The site on this DUF4440 domain-containing protein, from a Flavobacteriaceae bacterium, posed a problem of mixed chemistry. A helix displayed small and branched hydrophobic side chains right beside glutamate and lysine, so a binder had to cover nonpolar surface while accommodating both kinds of charge.

Target sequence: MLQSTVKQTHNMKNFIALTFIILLQACDSNTIDVEAIVIVNNEKWVNNYNSGNAKGIADLHTTDAVVIPPHADFVVGREAIQKMYEDEIEMGKGTLDLKTLEVLHQGQYAYETGLYDIQMTVDQELIQDNGKYIVVWEKQSDGKWLCKKDIWNTNLEQP

Starting design, an 87-residue minibinder: MSEKEKLELLAAKLIKKIDEEVDPSEISEDAADIVLHLKYFLFKRPELTSEEGIEALRDEPVFSALGYSDEDIDTAVKIVKDVLRKL

The two are predicted to dock like this:
């Protein structure tokens, strides 16, 4: 009878589907989540910026890192990068927010695209900027990941 | 409210309480980093918001990949479990 054959077929489909779901979950268990590492590094970056810790920001960079700000020359090396952040923090109290949009991982490199938002009070005047960035993260020999390149530009119109 | 939504709310409360109570300058830099990782994992997997779930997170492959010590992992896990107990 056709109805009894259909009944047995439905029971077999349910068993096979459950088996495949279990196998797929087991295959994903050992992948290192480099996106998670990048997101945690960004939280450290934000915490250091918002607390005025320029050295803490610089320590998230490789010794040979290059920062590529808009309308300025390259900032080369961890020491120069620390000085850049010291000067920015000295100008005024700032609040940074970062939002990671994408992380592409290949080998010892991860390529992050994200959005930034900065609010800063300078001499009691609020200054705001927002924009987008690419960061290249590099895996170090100790397994830590550091910023090797950082380029950003503003969404705001120029006069 | 569903069981999933209750766990999401609990995880959010735990994360907020960690931010309010944990002073990273009072622990090792690596232990503070692991606390940030635990916050991220609980945000992504709120069903792990329990003492047993947090304990299981000590085995995350990312911790050995980043070279964290067992001592720093133990410290971070204890901190997060202690904050959960205060909720």
């Amino acid at each position: 009878m056709l109805q009894s054959t259909v009944k047995q077929t439905h029971n077999m489909k349910n068993f096979i589907a459950l088996t495949f779901i279990i196998l797929l979950q087991a295959c994903d268990s050992n992948t290192i989540d480099v996106e998670a590492i990048v997101i945690v590094n960004n939280e450290k970056w934000v915490n250091n910026y918002n607390s005025g810790n320029a050295k803490g920001i610089a320590d998230l960079h490789t010794t040979d890192a290059v920062v590529i700000p808009p309308h300025a020359d390259f900032v080369v090396g961890r020491e120069a990068i620390q000085k850049m952040y010291e000067d920015e923090i000295e100008m005024g109290k700032g609040t940074l927010d970062l939002k990671t949009l994408e992380v592409l991982h290949q080998g010892q490199y991860a390529y992050e695209t994200g959005l930034y938002d900065i609010q800063m009070t300078v001499d009691q005047e609020l200054i705001q900027d927002n924009g987008k960035y690419i960061v290249v993260w590099e895996k170090q020999s100790d397994g830590k990941w550091l910023c090797k390149k950082d380029i950003w530009n503003t969404n705001l119109e120029q006069p | 409210m569903s069981e999933k939504e209750k766990l999401e709310l609990l995880a959010a409360k735990l994360i907020k309480k960690i931010d309010e109570e944990v002073d990273p300058s009072e622990i090792s830099e690596d232990a503070a980093d692991i606390v940030l990782h635990l916050k991220y994992f609980l945000f992504k997997r709120p069903e792990l918001t329990s003492e047993e779930g947090i304990e299981a997170l000590r085995d995350e492959p990312v911790f050995s990949a980043l070279g964290y010590s067992d001592e720093d992992i133990d410290t971070a896990v204890k901190i997060v479990k202690d904050v959960l107990r205060k909720l």

The binder's second helix lay against the target helix around Ala36, Ile37 and Val40, while its fourth reached the target's Ile32 and Lys144. Every structure and binding outcome here was computed, and nothing was measured. Each mutant was made from, and compared with, the best design so far, called the incumbent.

His37Asn with Ala65Gly seemed, in the prediction, to diminish affinity greatly. Binder His37 had rested on the target's Ile37 and Val40, and binder Ala65 on target Ile32, but the mutant found no reliable placement. Removing a ring and a methyl group probably left too little cover for those hydrophobic side chains.

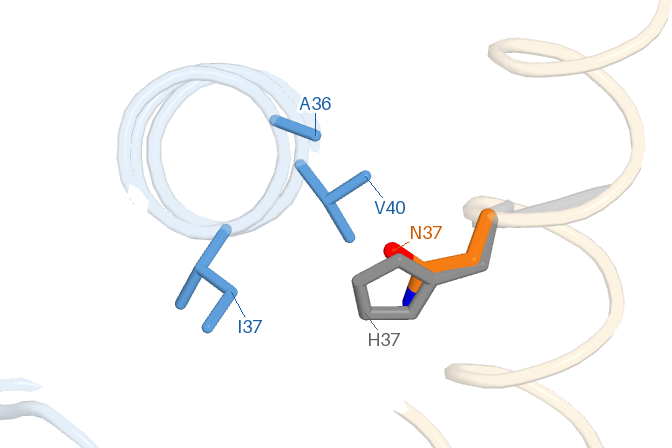
His37Asn laid onto the earlier pose near target Ala36, Ile37 and Val40, with the old side chain gray, the new one orange and target residues blue. Only one of the repeated predictions is pictured each time, with dashes for its possible hydrogen bonds; the text counts only contacts that most of the models share.

His37Tyr with Val62Ala in the binder strengthened predicted binding, and this mutant became the incumbent. Tyrosine kept histidine's contacts with target Ile37 and Val40 and extended to Ala36, which binder Phe41 now also met. Binder residue 62 withdrew from target Ile37 and only grazed Ile32, and binder Asp30 lost its salt bridge to target Lys144. The larger ring plausibly covered the nonpolar patch better, though the alanine may have helped by making room.

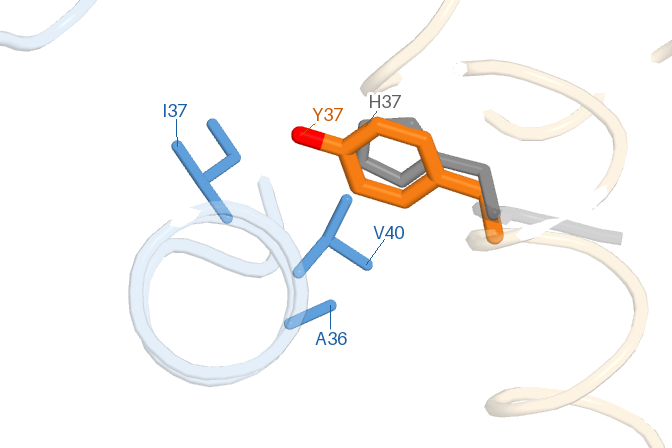
His37Tyr beside target Ala36, Ile37 and Val40.

When Tyr37Gly and Ala62Val were applied, binding was expected to weaken sharply. No credible complex emerged. Because valine restored the original residue, this mutant differed from the starting design only by glycine in place of binder His37. That pointed to a need for a side chain over target Ile37 and Val40, although glycine could also have loosened the binder's helix.

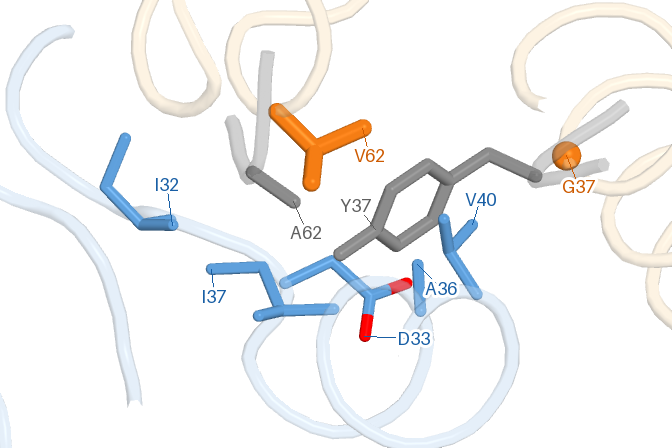
Tyr37Gly and Ala62Val with target Ile32, Asp33, Ala36, Ile37 and Val40.

Judged against the incumbent, Tyr37Phe with Ala65Gly gave much poorer modelled binding. Phenylalanine touched the same target residues as tyrosine, but binder Gly65 left target Ile32 and merely brushed Asp142 and Gly143. Binder Pro61 also lost its contact with target Asn30, and recovery of the salt bridge from binder Asp30 to target Lys144 did not compensate. The shifts implicated the fourth helix, without clearing the loss of tyrosine's hydroxyl.

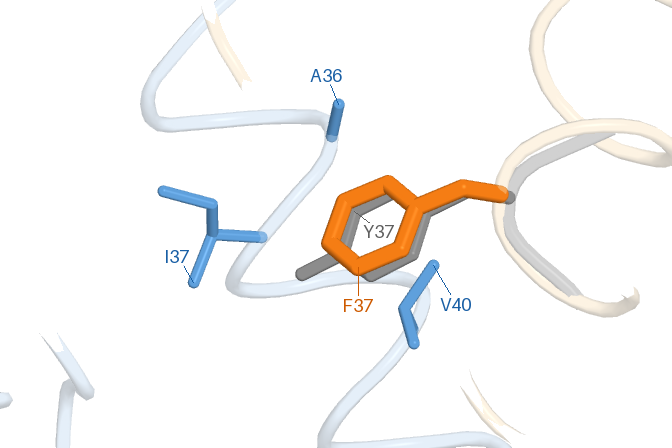
Tyr37Phe beside target Ala36, Ile37 and Val40.

All told, the Pro61Val and Leu66Ala mutant was predicted to bind far more weakly. Binder Pro61 had lain against target Asn30, and binder Leu66 between target Ile37 and Lys144; afterwards the docking was uncertain. Alanine was probably too short to span that gap, and replacing the rigid proline may have altered the fourth helix.

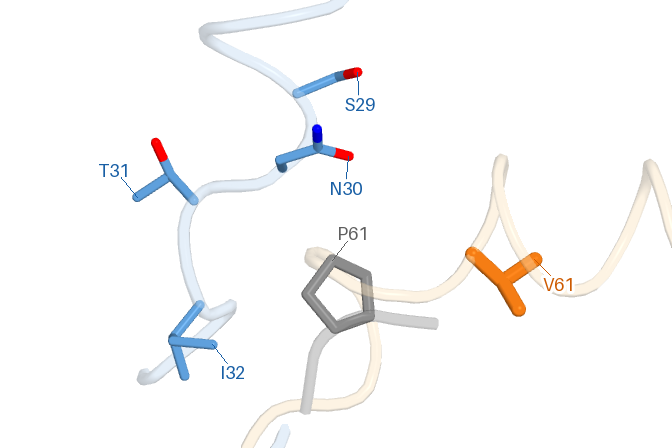
Pro61Val laid onto the earlier pose near target Ser29, Asn30, Thr31 and Ile32.

As far as predicted binding went, Asp33Gly with Tyr37Phe was detrimental. Binder Asp33 had leaned on target Lys44 and paired with its charge, whereas glycine only skimmed Val40 and Lys44. Binder Leu36 lost that lysine too, although binder Ala62 gained target Ile37 and the phenylalanine kept the ring's contacts. Since the earlier Phe37 mutant fared worse, glycine appeared costlier at binder position 65 than at 33.

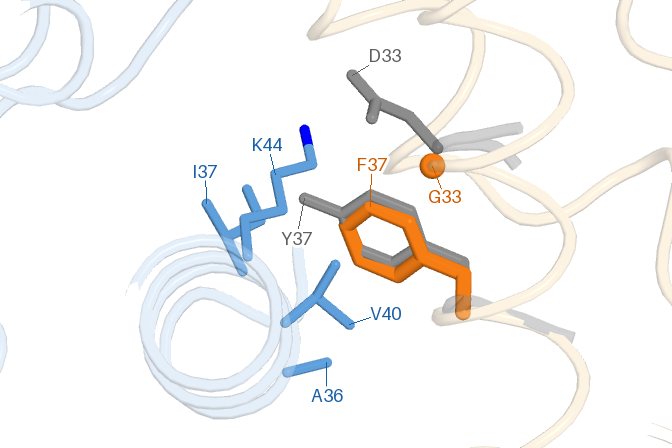
Tyr37Phe and Asp33Gly with target Ala36, Ile37, Val40 and Lys44.

Lys39Ala with Leu66Ala seemed to reduce computed affinity severely. The mutations removed binder Lys39's salt bridge to target Glu43 and the leucine's reach to target Ile37 and Lys144, leaving no trustworthy pose. Leu66Ala had now appeared in two collapses, so the value of the salt bridge itself remained unclear.

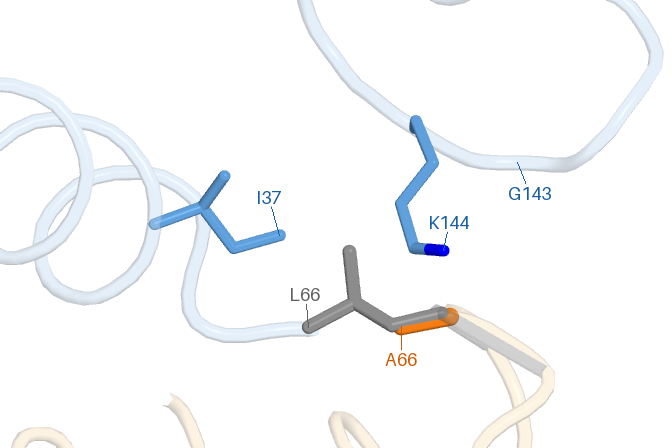
Leu66Ala laid onto the earlier pose near target Ile37, Gly143 and Lys144.

Leu36Arg with Tyr40Trp in the binder greatly weakened modelled binding. Binder Leu36 had nestled among target Val40, Glu43 and Lys44, and binder Tyr40 had covered target Ala36 and Ile39. The mutant could not be placed with confidence. Arginine might have paired with the glutamate, but would also have brought positive charge near the lysine, and tryptophan may have been too bulky.

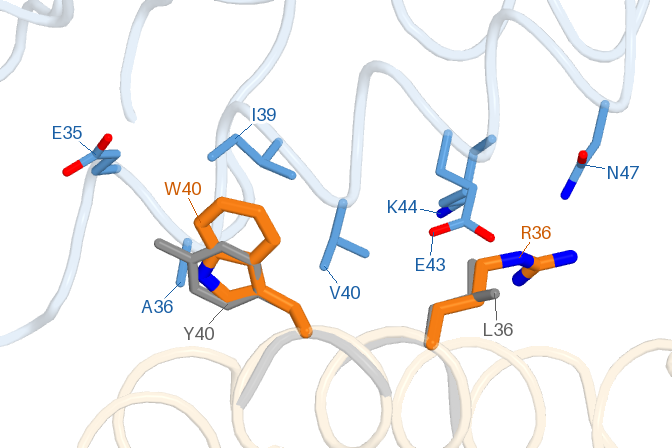
Tyr40Trp and Leu36Arg laid onto the earlier pose near target Glu35, Ala36, Ile39, Val40, Glu43, Lys44 and Asn47.

With Asp33Asn and Leu66Asn applied, binding was expected to fall steeply, and no dependable arrangement was found. At binder position 33, asparagine kept aspartate's shape but removed the charge facing target Lys44. At position 66, it brought a polar amide close to the backbone, where leucine had offered hydrocarbon to target Ile37. Either could have accounted for the loss.

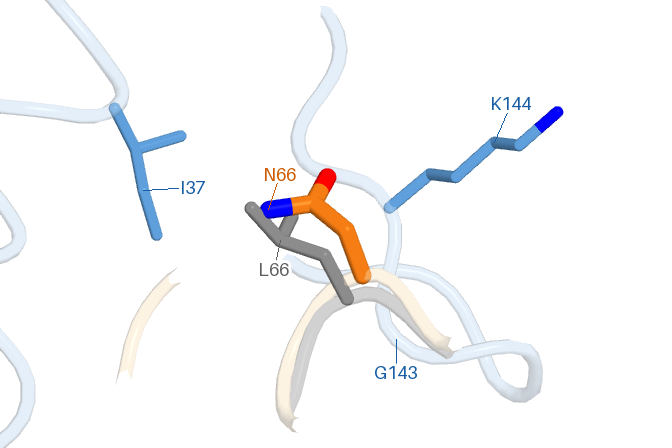
Leu66Asn beside target Ile37, Gly143 and Lys144.

Compared with the incumbent, Leu36Phe with Ala65Gly conferred far weaker predicted binding. The model no longer settled on a complex. A rigid ring may have fitted poorly among target Val40, Glu43 and Lys44, but binder Gly65, lacking the methyl that met target Ile32, had already accompanied large losses.

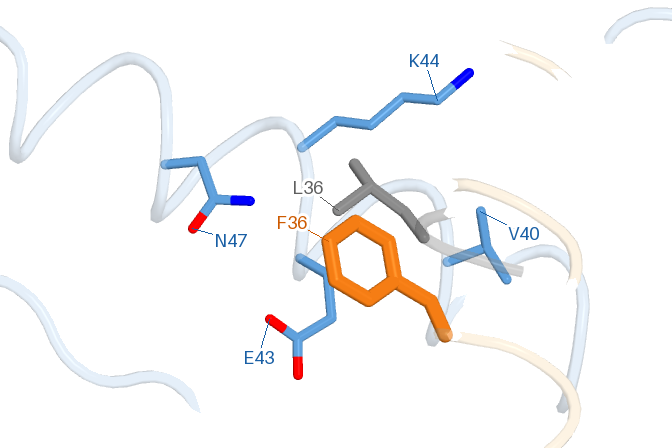
Leu36Phe among target Val40, Glu43, Lys44 and Asn47.

Overall, the Leu36Lys and Pro61Thr mutant bound much more weakly in the prediction. Its position on the target was unresolved. Lysine put a charge where leucine had covered target Val40, while threonine removed the proline ring from beside target Asn30. Both binder positions had also been changed in earlier losses, so neither could be singled out.

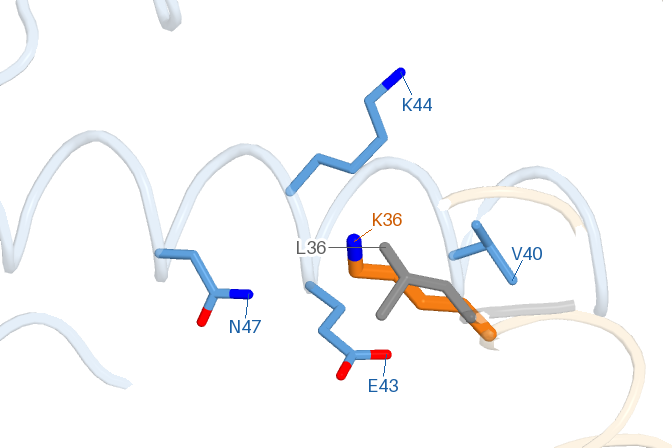
Leu36Lys among target Val40, Glu43, Lys44 and Asn47.

For computed binding, Asp33Ser with Leu36Val was highly detrimental, yielding no convincing pose. Both original binder residues had touched target Lys44. Serine could not supply a counter-charge and valine had less reach than leucine, so the pair probably undermined the same part of the interface.

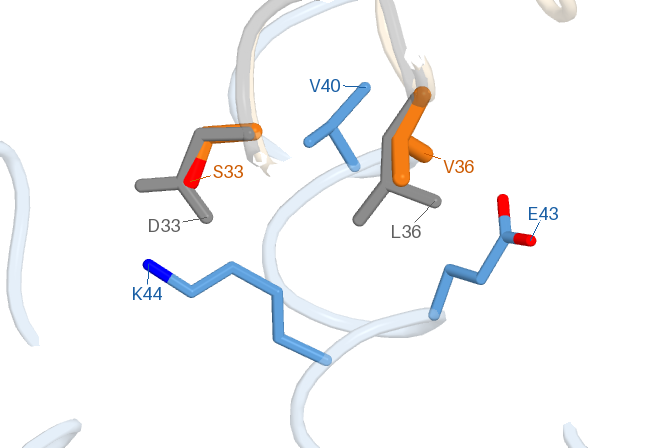
Leu36Val and Asp33Ser laid onto the earlier pose near target Val40, Glu43 and Lys44.

Asp59Asn with Leu66Gln seemed to enhance predicted affinity, and this mutant became the incumbent. Binder Gln66 kept leucine's contacts with target Ile37 and Lys144, while binder Pro61 settled on target Ile32 and binder Tyr68 regained Lys144. Glutamine, one methylene longer than asparagine, could plausibly offer hydrocarbon to the isoleucine and a polar tip near the lysine. Binder residue 59, in the third helix, made no lasting target contact in either form, but its loss of charge may still have contributed.

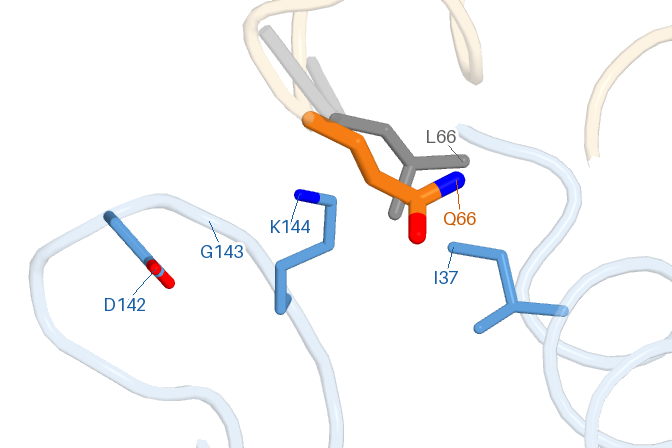
Leu66Gln beside target Ile37, Asp142, Gly143 and Lys144.

Phe41Tyr with Gln66Ile in the binder weakened predicted binding. Binder residue 41 still met target Ala36, and residue 66 still met target Ile37 and Lys144. Binder Tyr68 lost that lysine, while binder Asp30 again formed a salt bridge with it. These contacts did not fully explain the decline, though isoleucine's branching near the backbone or the added hydroxyl may have disturbed the fit.

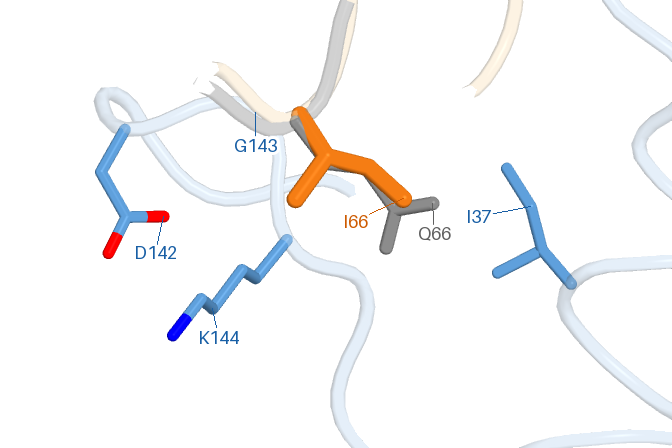
Gln66Ile beside target Ile37, Asp142, Gly143 and Lys144.

When Tyr37Val and Gln66His were applied, binding was expected to weaken drastically, and the complex lost any well-defined geometry. Both binder positions had touched target Ile37. Valine probably covered too little of the patch around it, and histidine lacked glutamine's flexibility.

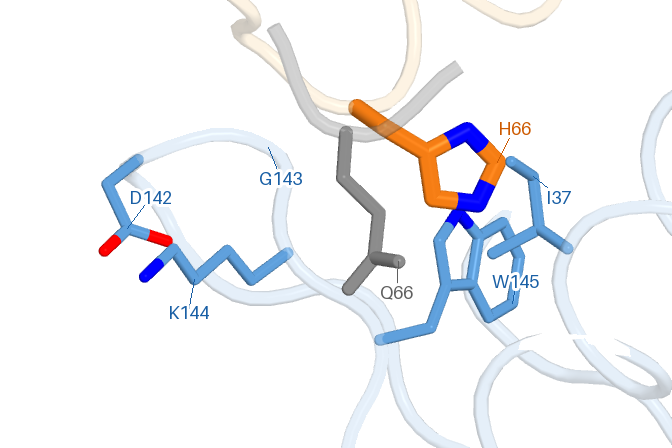
Gln66His beside target Ile37, Asp142, Gly143, Lys144 and Trp145.

The best design overall carried His37Tyr, Asp59Asn, Val62Ala and Leu66Gln. It was predicted to bind far better than the starting design, with a confidently modelled interface.

Final sequence: MSEKEKLELLAAKLIKKIDEEVDPSEISEDAADIVLYLKYFLFKRPELTSEEGIEALRNEPAFSAQGYSDEDIDTAVKIVKDVLRKL

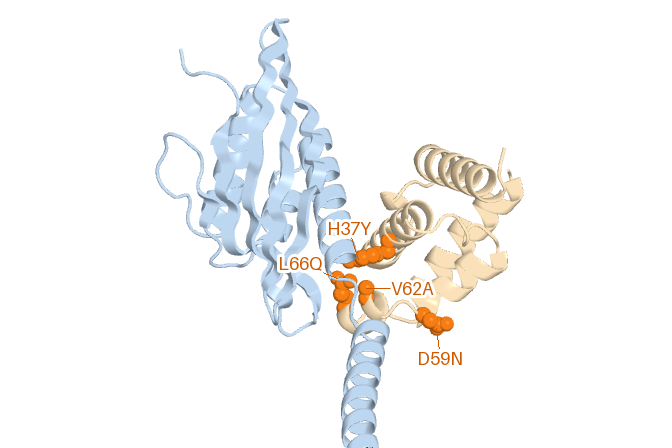
The final complex, with the target pale blue, the binder pale orange and side chains that differ from the start shown as orange spheres.

For this target, the predictions favored a ring at binder position 37, preferably tyrosine, over target Ala36, Ile37 and Val40, flanked by binder Tyr40 and Phe41. They favored leucine at binder position 36 against target Val40, and glutamine, or else leucine, at 66 between target Ile37 and Lys144. Binder Pro61 and Ala65 covered target Ile32, with a small alanine at 62, and binder Tyr68 lay against target Lys144. Complementary charges bordered this core: binder Asp33 with target Lys44, binder Lys39 with target Glu43, and binder Lys44 with target Glu35. The salt bridge from binder Asp30 to target Lys144 appeared dispensable.

The predictions disfavored small side chains at binder position 37, glycine at 65, alanine or asparagine at 66, loss of the charge at 33, and every replacement tried for Leu36 or Pro61. Because mutations came in pairs, most of these preferences were inferred from recurring patterns and remained untested singly.